Interviewer: The target is holo-[acyl-carrier-protein] synthase from Hydrogenovibrio crunogenus.

Target sequence: MIVGIGTDLVEIARIAALMTKRNEVFAKRILAQQELERFKQHGQPEKFLAKRWAAKEAISKALGTGFTQGVCFTDMIIGHTDQGQPLIELTGKTAEIAQQLGIENWSISISDEAHYAVAFVIAESRS

Starting minibinder sequence: KKFDYEKFYDKMDEIDEKRVARFVVKLLDFVSRAEDAGGDNLTFDLVREKSRELANELPGDTKEKILKKMEKILKELE

Predicted structure:
């Protein structure tokens, strides 16, 4: 059963502008610790961050909470399968809220082009 | 009074609480748009107003703490 859906669209130029001012501090606000090493290895850091921002905003919408009740960016880890497909892992208070809502499975798709990144997230219960 | 963007950004860098990270990023986006647009129209009261708007999503104790911290930062810049 679908518990919630979320989507978010992020303008890459806005991310780039914020990074120009405060590059490392800005990234640490959006990224979980586990994501920082991959961020440092990417050749297009503004696209990396825009995709993660869109993904994490979409997760909060799929939860139905937004960023209330202690839901936060750094509780959300965007990983990949061996084949490169994105995966969602939640930690901390955000994971507790997802469990209280009965969410057992997450699906995510992330795309970008020259100007925008978009994420689409589905949260599912067993039944 | 002229808004000191770099000093504001330096002060905002000191805020590392994860529960307010989105608040900080959204406020920085608001301020940076004003700077990119020439910077002449941003006032301390506009930053206060935006801070209150963004803090409305936060739980009550977190909202109170971040708004007090923002007032201290803004008074230091004034």

Designer: All structures and binding effects discussed here are computed predictions, not experimental findings.

Interviewer: The first round makes A21N and R22Q in the binder's second helix. Ala21 rests against target Arg29, while binder Arg22 lies against target Phe67 and Phe73 and forms a salt bridge with target Glu57. Does the pair help or hurt?

Designer: Neither, by prediction, so the starting design remains the current lead. Asn21 adds a hydrogen bond to target Arg29, while Gln22 keeps the aromatic contacts but loses the salt bridge. The gain and loss may cancel.

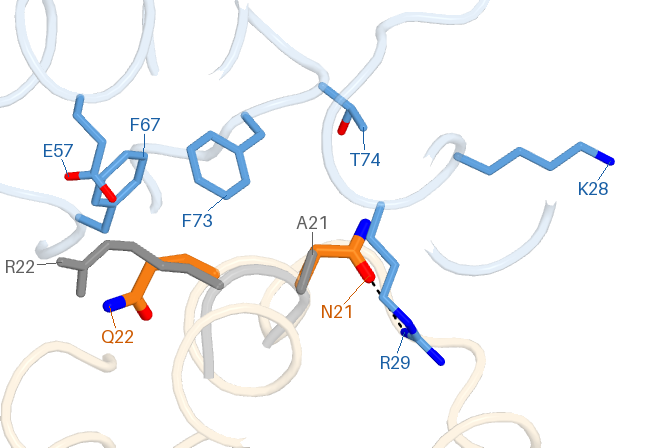
R22Q and A21N near target Arg29, Glu57, Phe67 and Phe73, with old side chains gray, new ones orange and target residues blue. Dashes in these pictures mark polar contacts in a single prediction; the text goes by what most predictions agree on, which may be fewer bonds.

Interviewer: Binder Arg33 sits against target Arg14, another positive charge. Would R33Q disrupt binding?

Designer: No, predicted binding looks undisturbed, and the current lead stays. Gln33 removes the like-charge pairing but only grazes target Arg14, so lost contact may offset any relief.

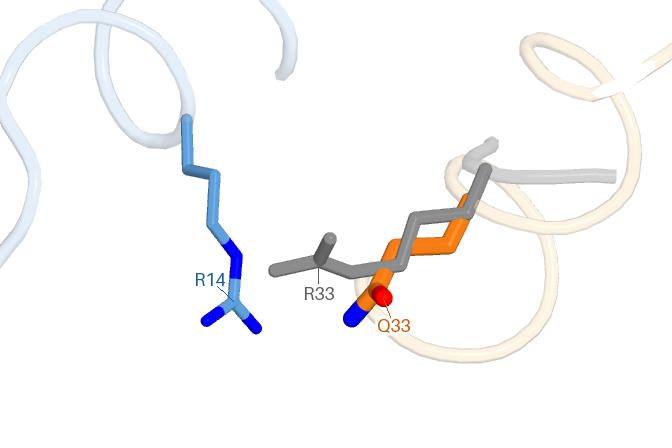
R33Q beside target Arg14.

Interviewer: Binder Asp36 forms salt bridges with target Arg14 and Lys21. Explain whether D36E gains or loses affinity.

Designer: It gains predicted affinity and becomes the current lead. Glu36 bridges only to target Arg14. Its extra length may give that pairing a better geometry, worth more than the lost bridge.

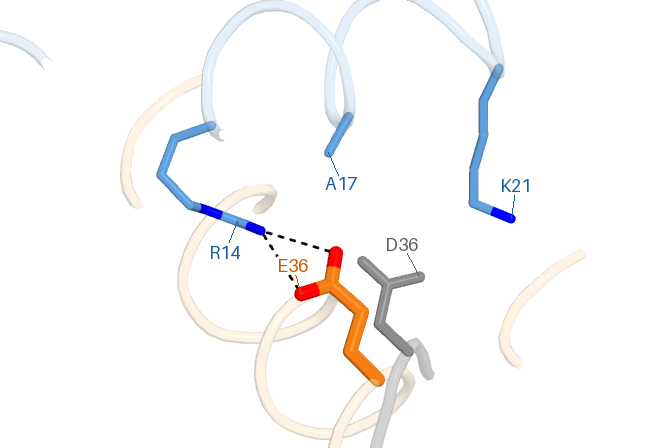
D36E with target Arg14, Ala17 and Lys21.

Interviewer: R22L replaces the binder arginine that meets target Glu57, Phe67 and Phe73, and E35L replaces a glutamate brushing target Lys21. Do they help or hurt?

Designer: They hurt predicted binding badly. Leu22 keeps the phenylalanine contacts without the salt bridge, and Leu35 has no stable partner. New contacts elsewhere do not compensate. The lost bridge may matter, but the Gln22 variant loses it without an overall penalty, so it is unlikely to be the whole explanation.

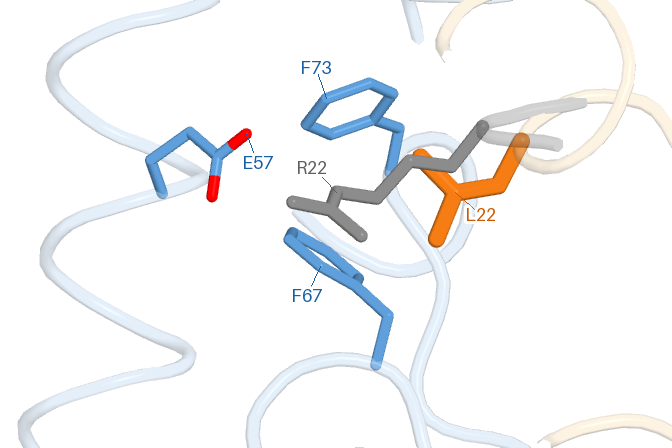
R22L with target Glu57, Phe67 and Phe73.

Interviewer: Binder Met12 makes a backbone hydrogen bond to target Arg29, and binder Ser32 hydrogen-bonds to target Arg14. Would M12I with S32W disrupt binding?

Designer: Yes, modelled binding weakens. Ile12 preserves the backbone bond. Trp32 trades its hydrogen bond for contact with target Ala17 and Lys21, and binder Asp29 loses touch with target Leu18. The bulky ring may fit poorly, though neither mutation is isolated.

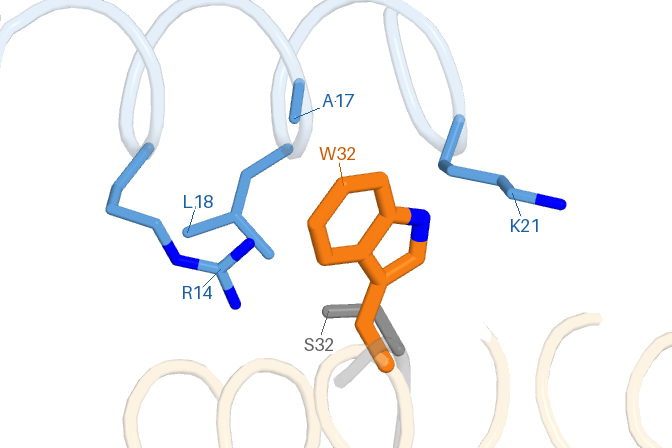
S32W among target Arg14, Ala17, Leu18 and Lys21.

Interviewer: Binder Ile15, in a loop, makes a backbone hydrogen bond to target Arg29, which binder Ala21 also touches. Does I15F with A21Q gain or lose affinity?

Designer: It loses predicted affinity. Gln21 adds a hydrogen bond to target Arg29, but Phe15 loses the backbone bond, and other contacts shift. One plausible reading is that the loop sits less well with phenylalanine.

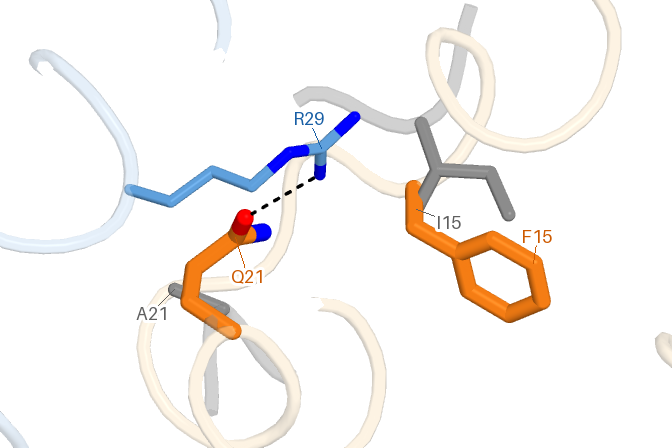
A21Q and I15F around target Arg29.

Interviewer: Binder Val25 nestles against target Phe26, Arg29 and Trp53. Does V25A help or hurt?

Designer: It hurts predicted binding. Ala25 still touches the aromatic residues but no longer reaches target Arg29. A lone methyl group probably underfills this largely hydrophobic patch.

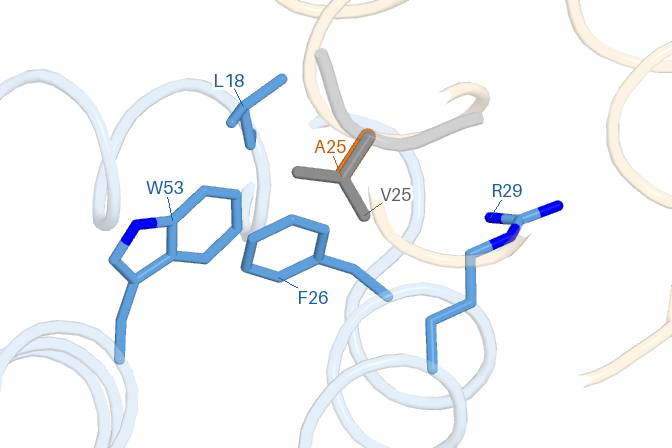
V25A with target Leu18, Phe26, Arg29 and Trp53.

Interviewer: In the binder's first helix, Asp13 forms a salt bridge with target Arg22. Would D13E disrupt binding?

Designer: Yes, binding is predicted to suffer. Glu13 only skims target Arg22 and Arg29, and binder Asp10 switches its bridge from target Arg22 to Lys21. The charge is unchanged, so the extra length apparently unsettles this network.

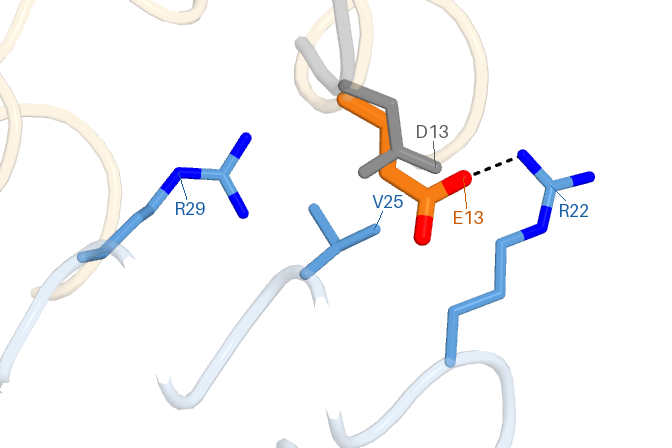
D13E near target Arg22, Val25 and Arg29.

Interviewer: Next come K18P, A21S, V25I and E57V. Binder Lys18 touches target Thr74, Ala21 meets target Arg29, Val25 occupies the aromatic patch, and the binder's own Glu57 grazes target Phe67 and Thr68. Explain whether this variant gains or loses affinity.

Designer: It gains predicted affinity, and all four mutations join D36E in the current lead. Ile25 keeps valine's contacts and also reaches target Ile30. Ser21 stays against target Arg29, while Pro18 and Val57 touch the target only lightly. Better filling at position 25 would fit the alanine result, and proline may stiffen its loop, but the credit cannot be divided.

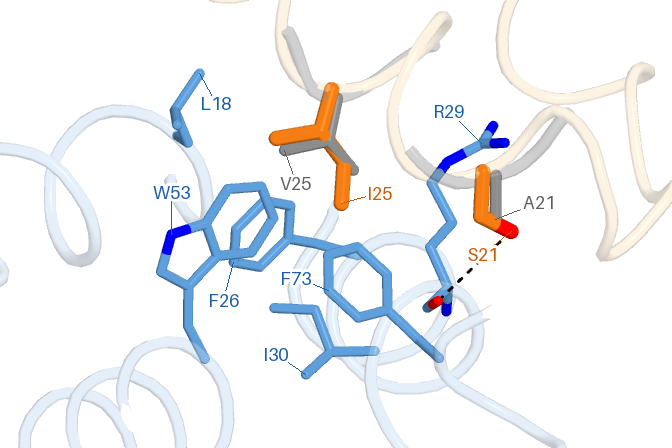
V25I and A21S with target Phe26, Arg29, Ile30 and Trp53.

Interviewer: Binder Asp10 bridges to target Arg22, and binder Lys26 lies against target Trp53. Do D10E and K26E help or hurt?

Designer: They hurt in the prediction. Glu10 loses the bridge, while Glu26 gives up the tryptophan contact and puts negative charge near target Glu57. Both lost attraction and new repulsion could contribute.

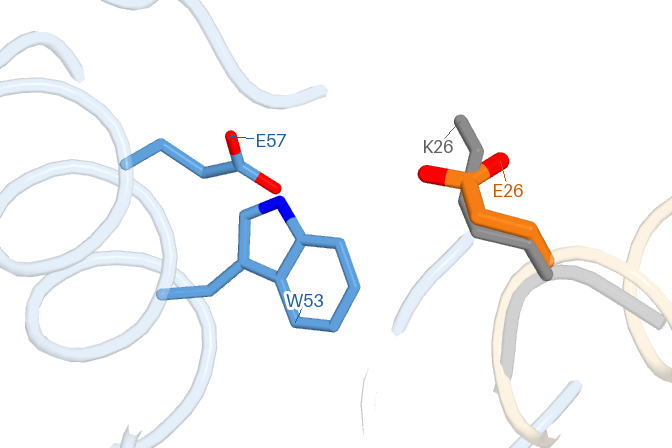
K26E beside target Trp53 and Glu57.

Interviewer: Binder Val20 is a loop residue with no lasting target contact. Would V20A disrupt binding?

Designer: No, modelled binding is about the same, and the current lead keeps valine. Ala20 finds no partner either, which probably explains the indifference.

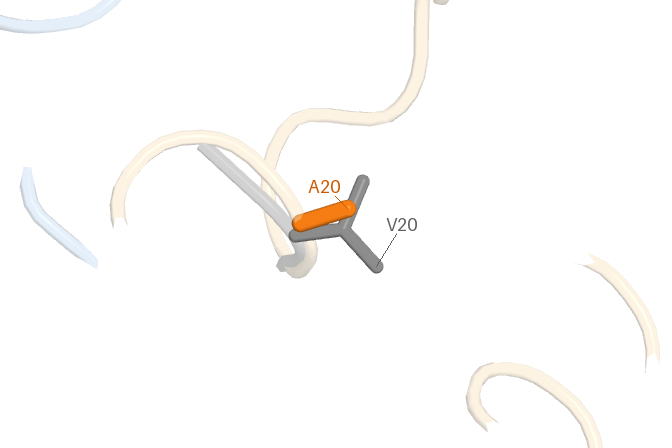
V20A, with no target residue close enough to draw.

Interviewer: Binder Tyr9 only brushes target Arg22 at this stage. Does Y9Q gain or lose affinity?

Designer: Neither; predicted affinity is conserved, and the mutation is not kept. Gln9 sits more closely against target Arg22, but binder Ser32 loses its hydrogen bond to target Arg14, perhaps an even trade.

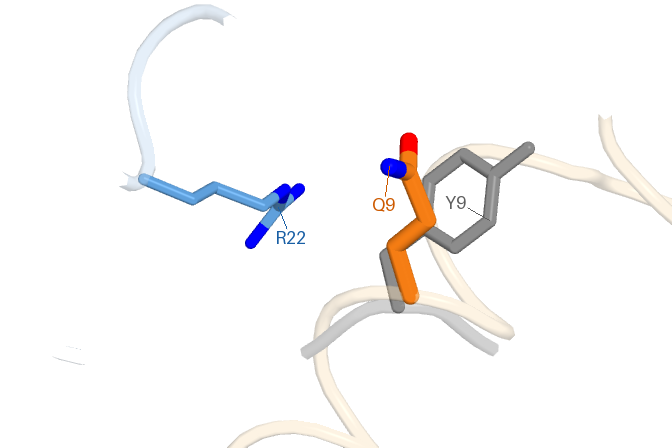
Y9Q beside target Arg22.

Interviewer: P18K, S21A and I25V restore earlier residues, alongside R33Q. Binder Pro18 grazes target Cys72 and Thr74, Ser21 meets target Arg29, Ile25 fills the hydrophobic patch, and Arg33 adjoins target Arg14. Does the combination help or hurt?

Designer: It hurts predicted binding. Lys18 regains target Thr74, Ala21 and Gln33 keep their neighbours, and Val25 loses target Ile30. Since R33Q alone is neutral in the starting design, the reversions are the likelier cause.

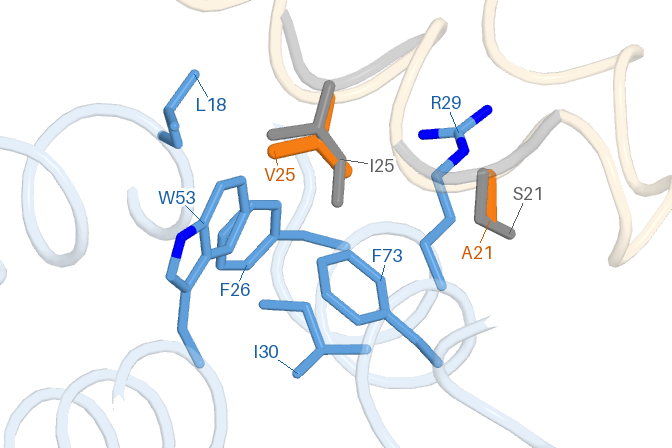
I25V and S21A with target Phe26, Arg29, Ile30 and Trp53.

Interviewer: Binder Ile15 has its backbone bond to target Arg29, and Pro18 lightly touches target Cys72 and Thr74. Would I15E with P18F disrupt binding?

Designer: Yes, severely, according to the prediction. Yet Glu15 keeps the bond, Phe18 settles against target Cys72, and binder Asp13 gains a bridge to target Arg29. The contacts do not explain this loss.

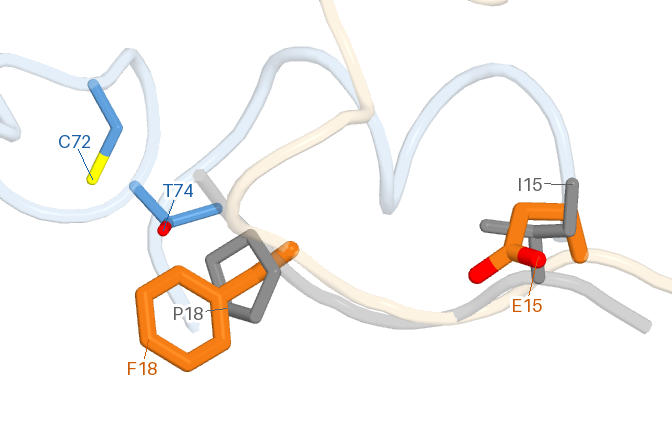
P18F and I15E with target Cys72 and Thr74.

Interviewer: Binder Arg19 skims target Gly70 and Cys72, and binder Val24 leans on target Arg29. Explain whether R19Y with V24E gains or loses affinity.

Designer: It loses a great deal of predicted affinity. Tyr19 makes closer contact with both neighbours, and binder Glu24 and Asp13 form bridges to target Arg29, but binder Ile15 loses its backbone bond to that arginine. The new charge may draw the arginine out of a better arrangement, though the tyrosine could also be responsible.

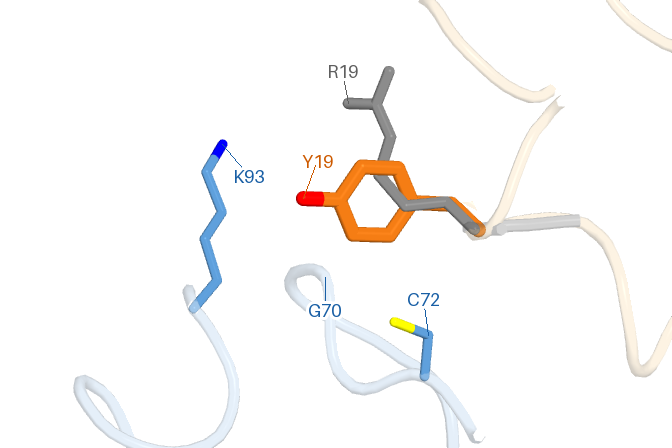
R19Y near target Gly70, Cys72 and Lys93.

Interviewer: Binder Arg22 engages target Glu57, Phe67 and Phe73, while binder Asp29 bridges to target Arg14 and touches target Leu18. Do R22A and D29E help or hurt?

Designer: They hurt greatly in the model. Ala22 retains only target Phe67, and Glu29 exchanges its contacts for a hydrogen bond with target Arg14 involving the backbone. Binder Lys26 leaves target Trp53 to pair with target Glu57. Two anchors of the second helix are probably weakened at once.

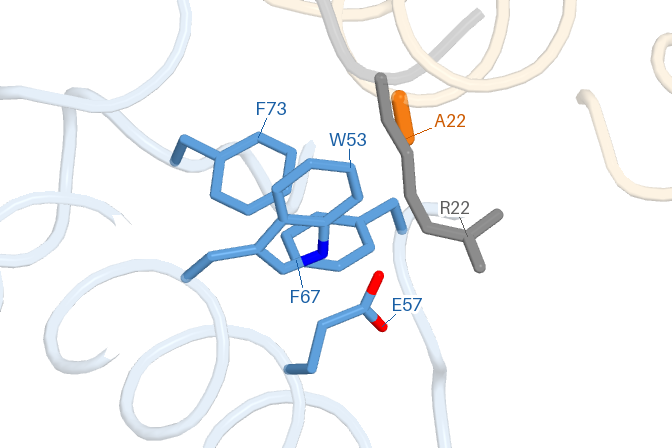
R22A with target Trp53, Glu57, Phe67 and Phe73.

Interviewer: Binder Leu28 scarcely reaches target Leu18, and Met70, in the binder's fourth helix, has no consistent target contact. Would L28N with M70I disrupt binding?

Designer: No, the pair enhances predicted binding, and both enter the current lead. Asn28 still only grazes target Leu18, and Ile70 stays off the interface, so the contacts offer no explanation. A change in the binder's own packing is possible.

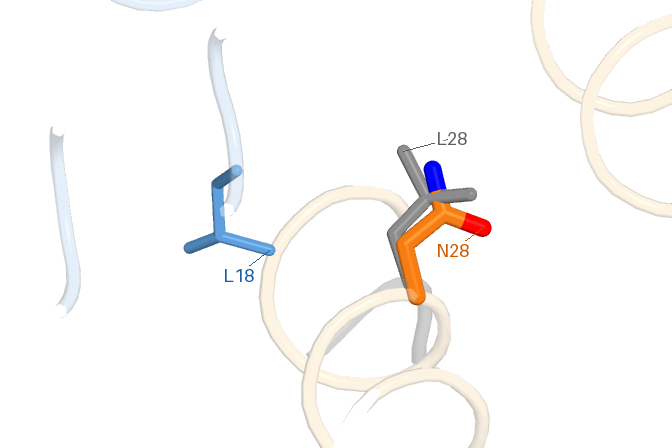
L28N beside target Leu18.

Interviewer: Binder Tyr9 now rests against target Arg22, while binder Lys69 has no regular target partner. Does Y9F with K69Q gain or lose affinity?

Designer: Neither; computed affinity is conserved, and the current lead stands. Phe9 adds a backbone hydrogen bond with target Arg22, and Gln69 remains uninvolved. Contacts appear at target Leu18 and Lys21, but binder Asp13 loses packing against target Arg22. The tyrosine hydroxyl seems dispensable.

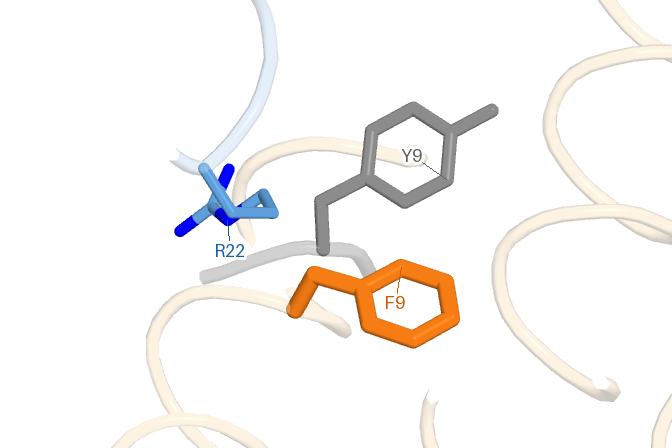
Y9F beside target Arg22.

Interviewer: Which design is best overall?

Designer: The one carrying K18P, A21S, V25I, L28N, D36E, E57V and M70I. It is predicted to bind far better than the start, with a confidently modelled interface.

Final sequence: KKFDYEKFYDKMDEIDEPRVSRFVIKLNDFVSRAEEAGGDNLTFDLVREKSRELANVLPGDTKEKILKKIEKILKELE

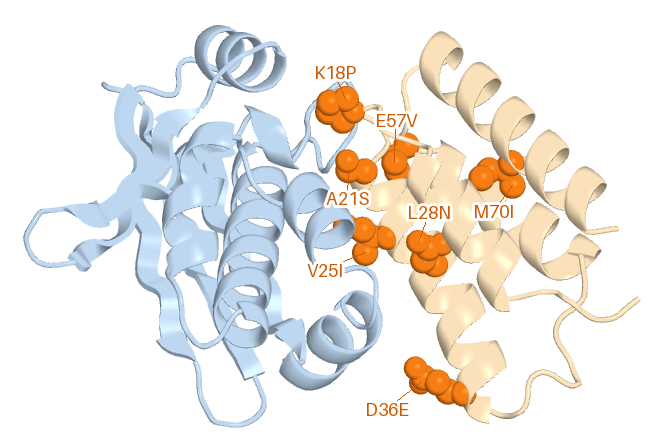
The whole final complex, with the target pale blue, the binder pale orange and side chains that differ from the start as orange spheres.

Interviewer: What does this target want from a binder?

Designer: The predictions favor a helix with a hydrophobic centre and well-placed charges around it. Binder position 25 suits a branched hydrophobic residue, with isoleucine reaching target Phe26, Arg29, Ile30 and Trp53. Arginine at binder position 22 combines contact with target Phe67 and Phe73 and a bridge to target Glu57, although glutamine is tolerated alongside A21N. Binder Lys26 covers target Trp53, while binder Asp29, Ser32 and Glu36 give target Arg14 acidic and small polar partners.

Outside that helix, the predictions favor short acids at binder positions 10 and 13 facing target Arg22, and intact backbone bonds from binder positions 12 and 15 to target Arg29. Acid length depends on the site: glutamate does better at 36, aspartate at 13. Binder positions 9, 20 and 33 tolerate the substitutions tried.

They disfavor shrinking binder position 25. With less certainty, because the mutations come in pairs, they also disfavor alanine or leucine at 22, acids at 24 or 26, tryptophan at 32, and phenylalanine or glutamate at 15. An extra salt bridge is no guarantee, since several variants gain one and still lose predicted affinity.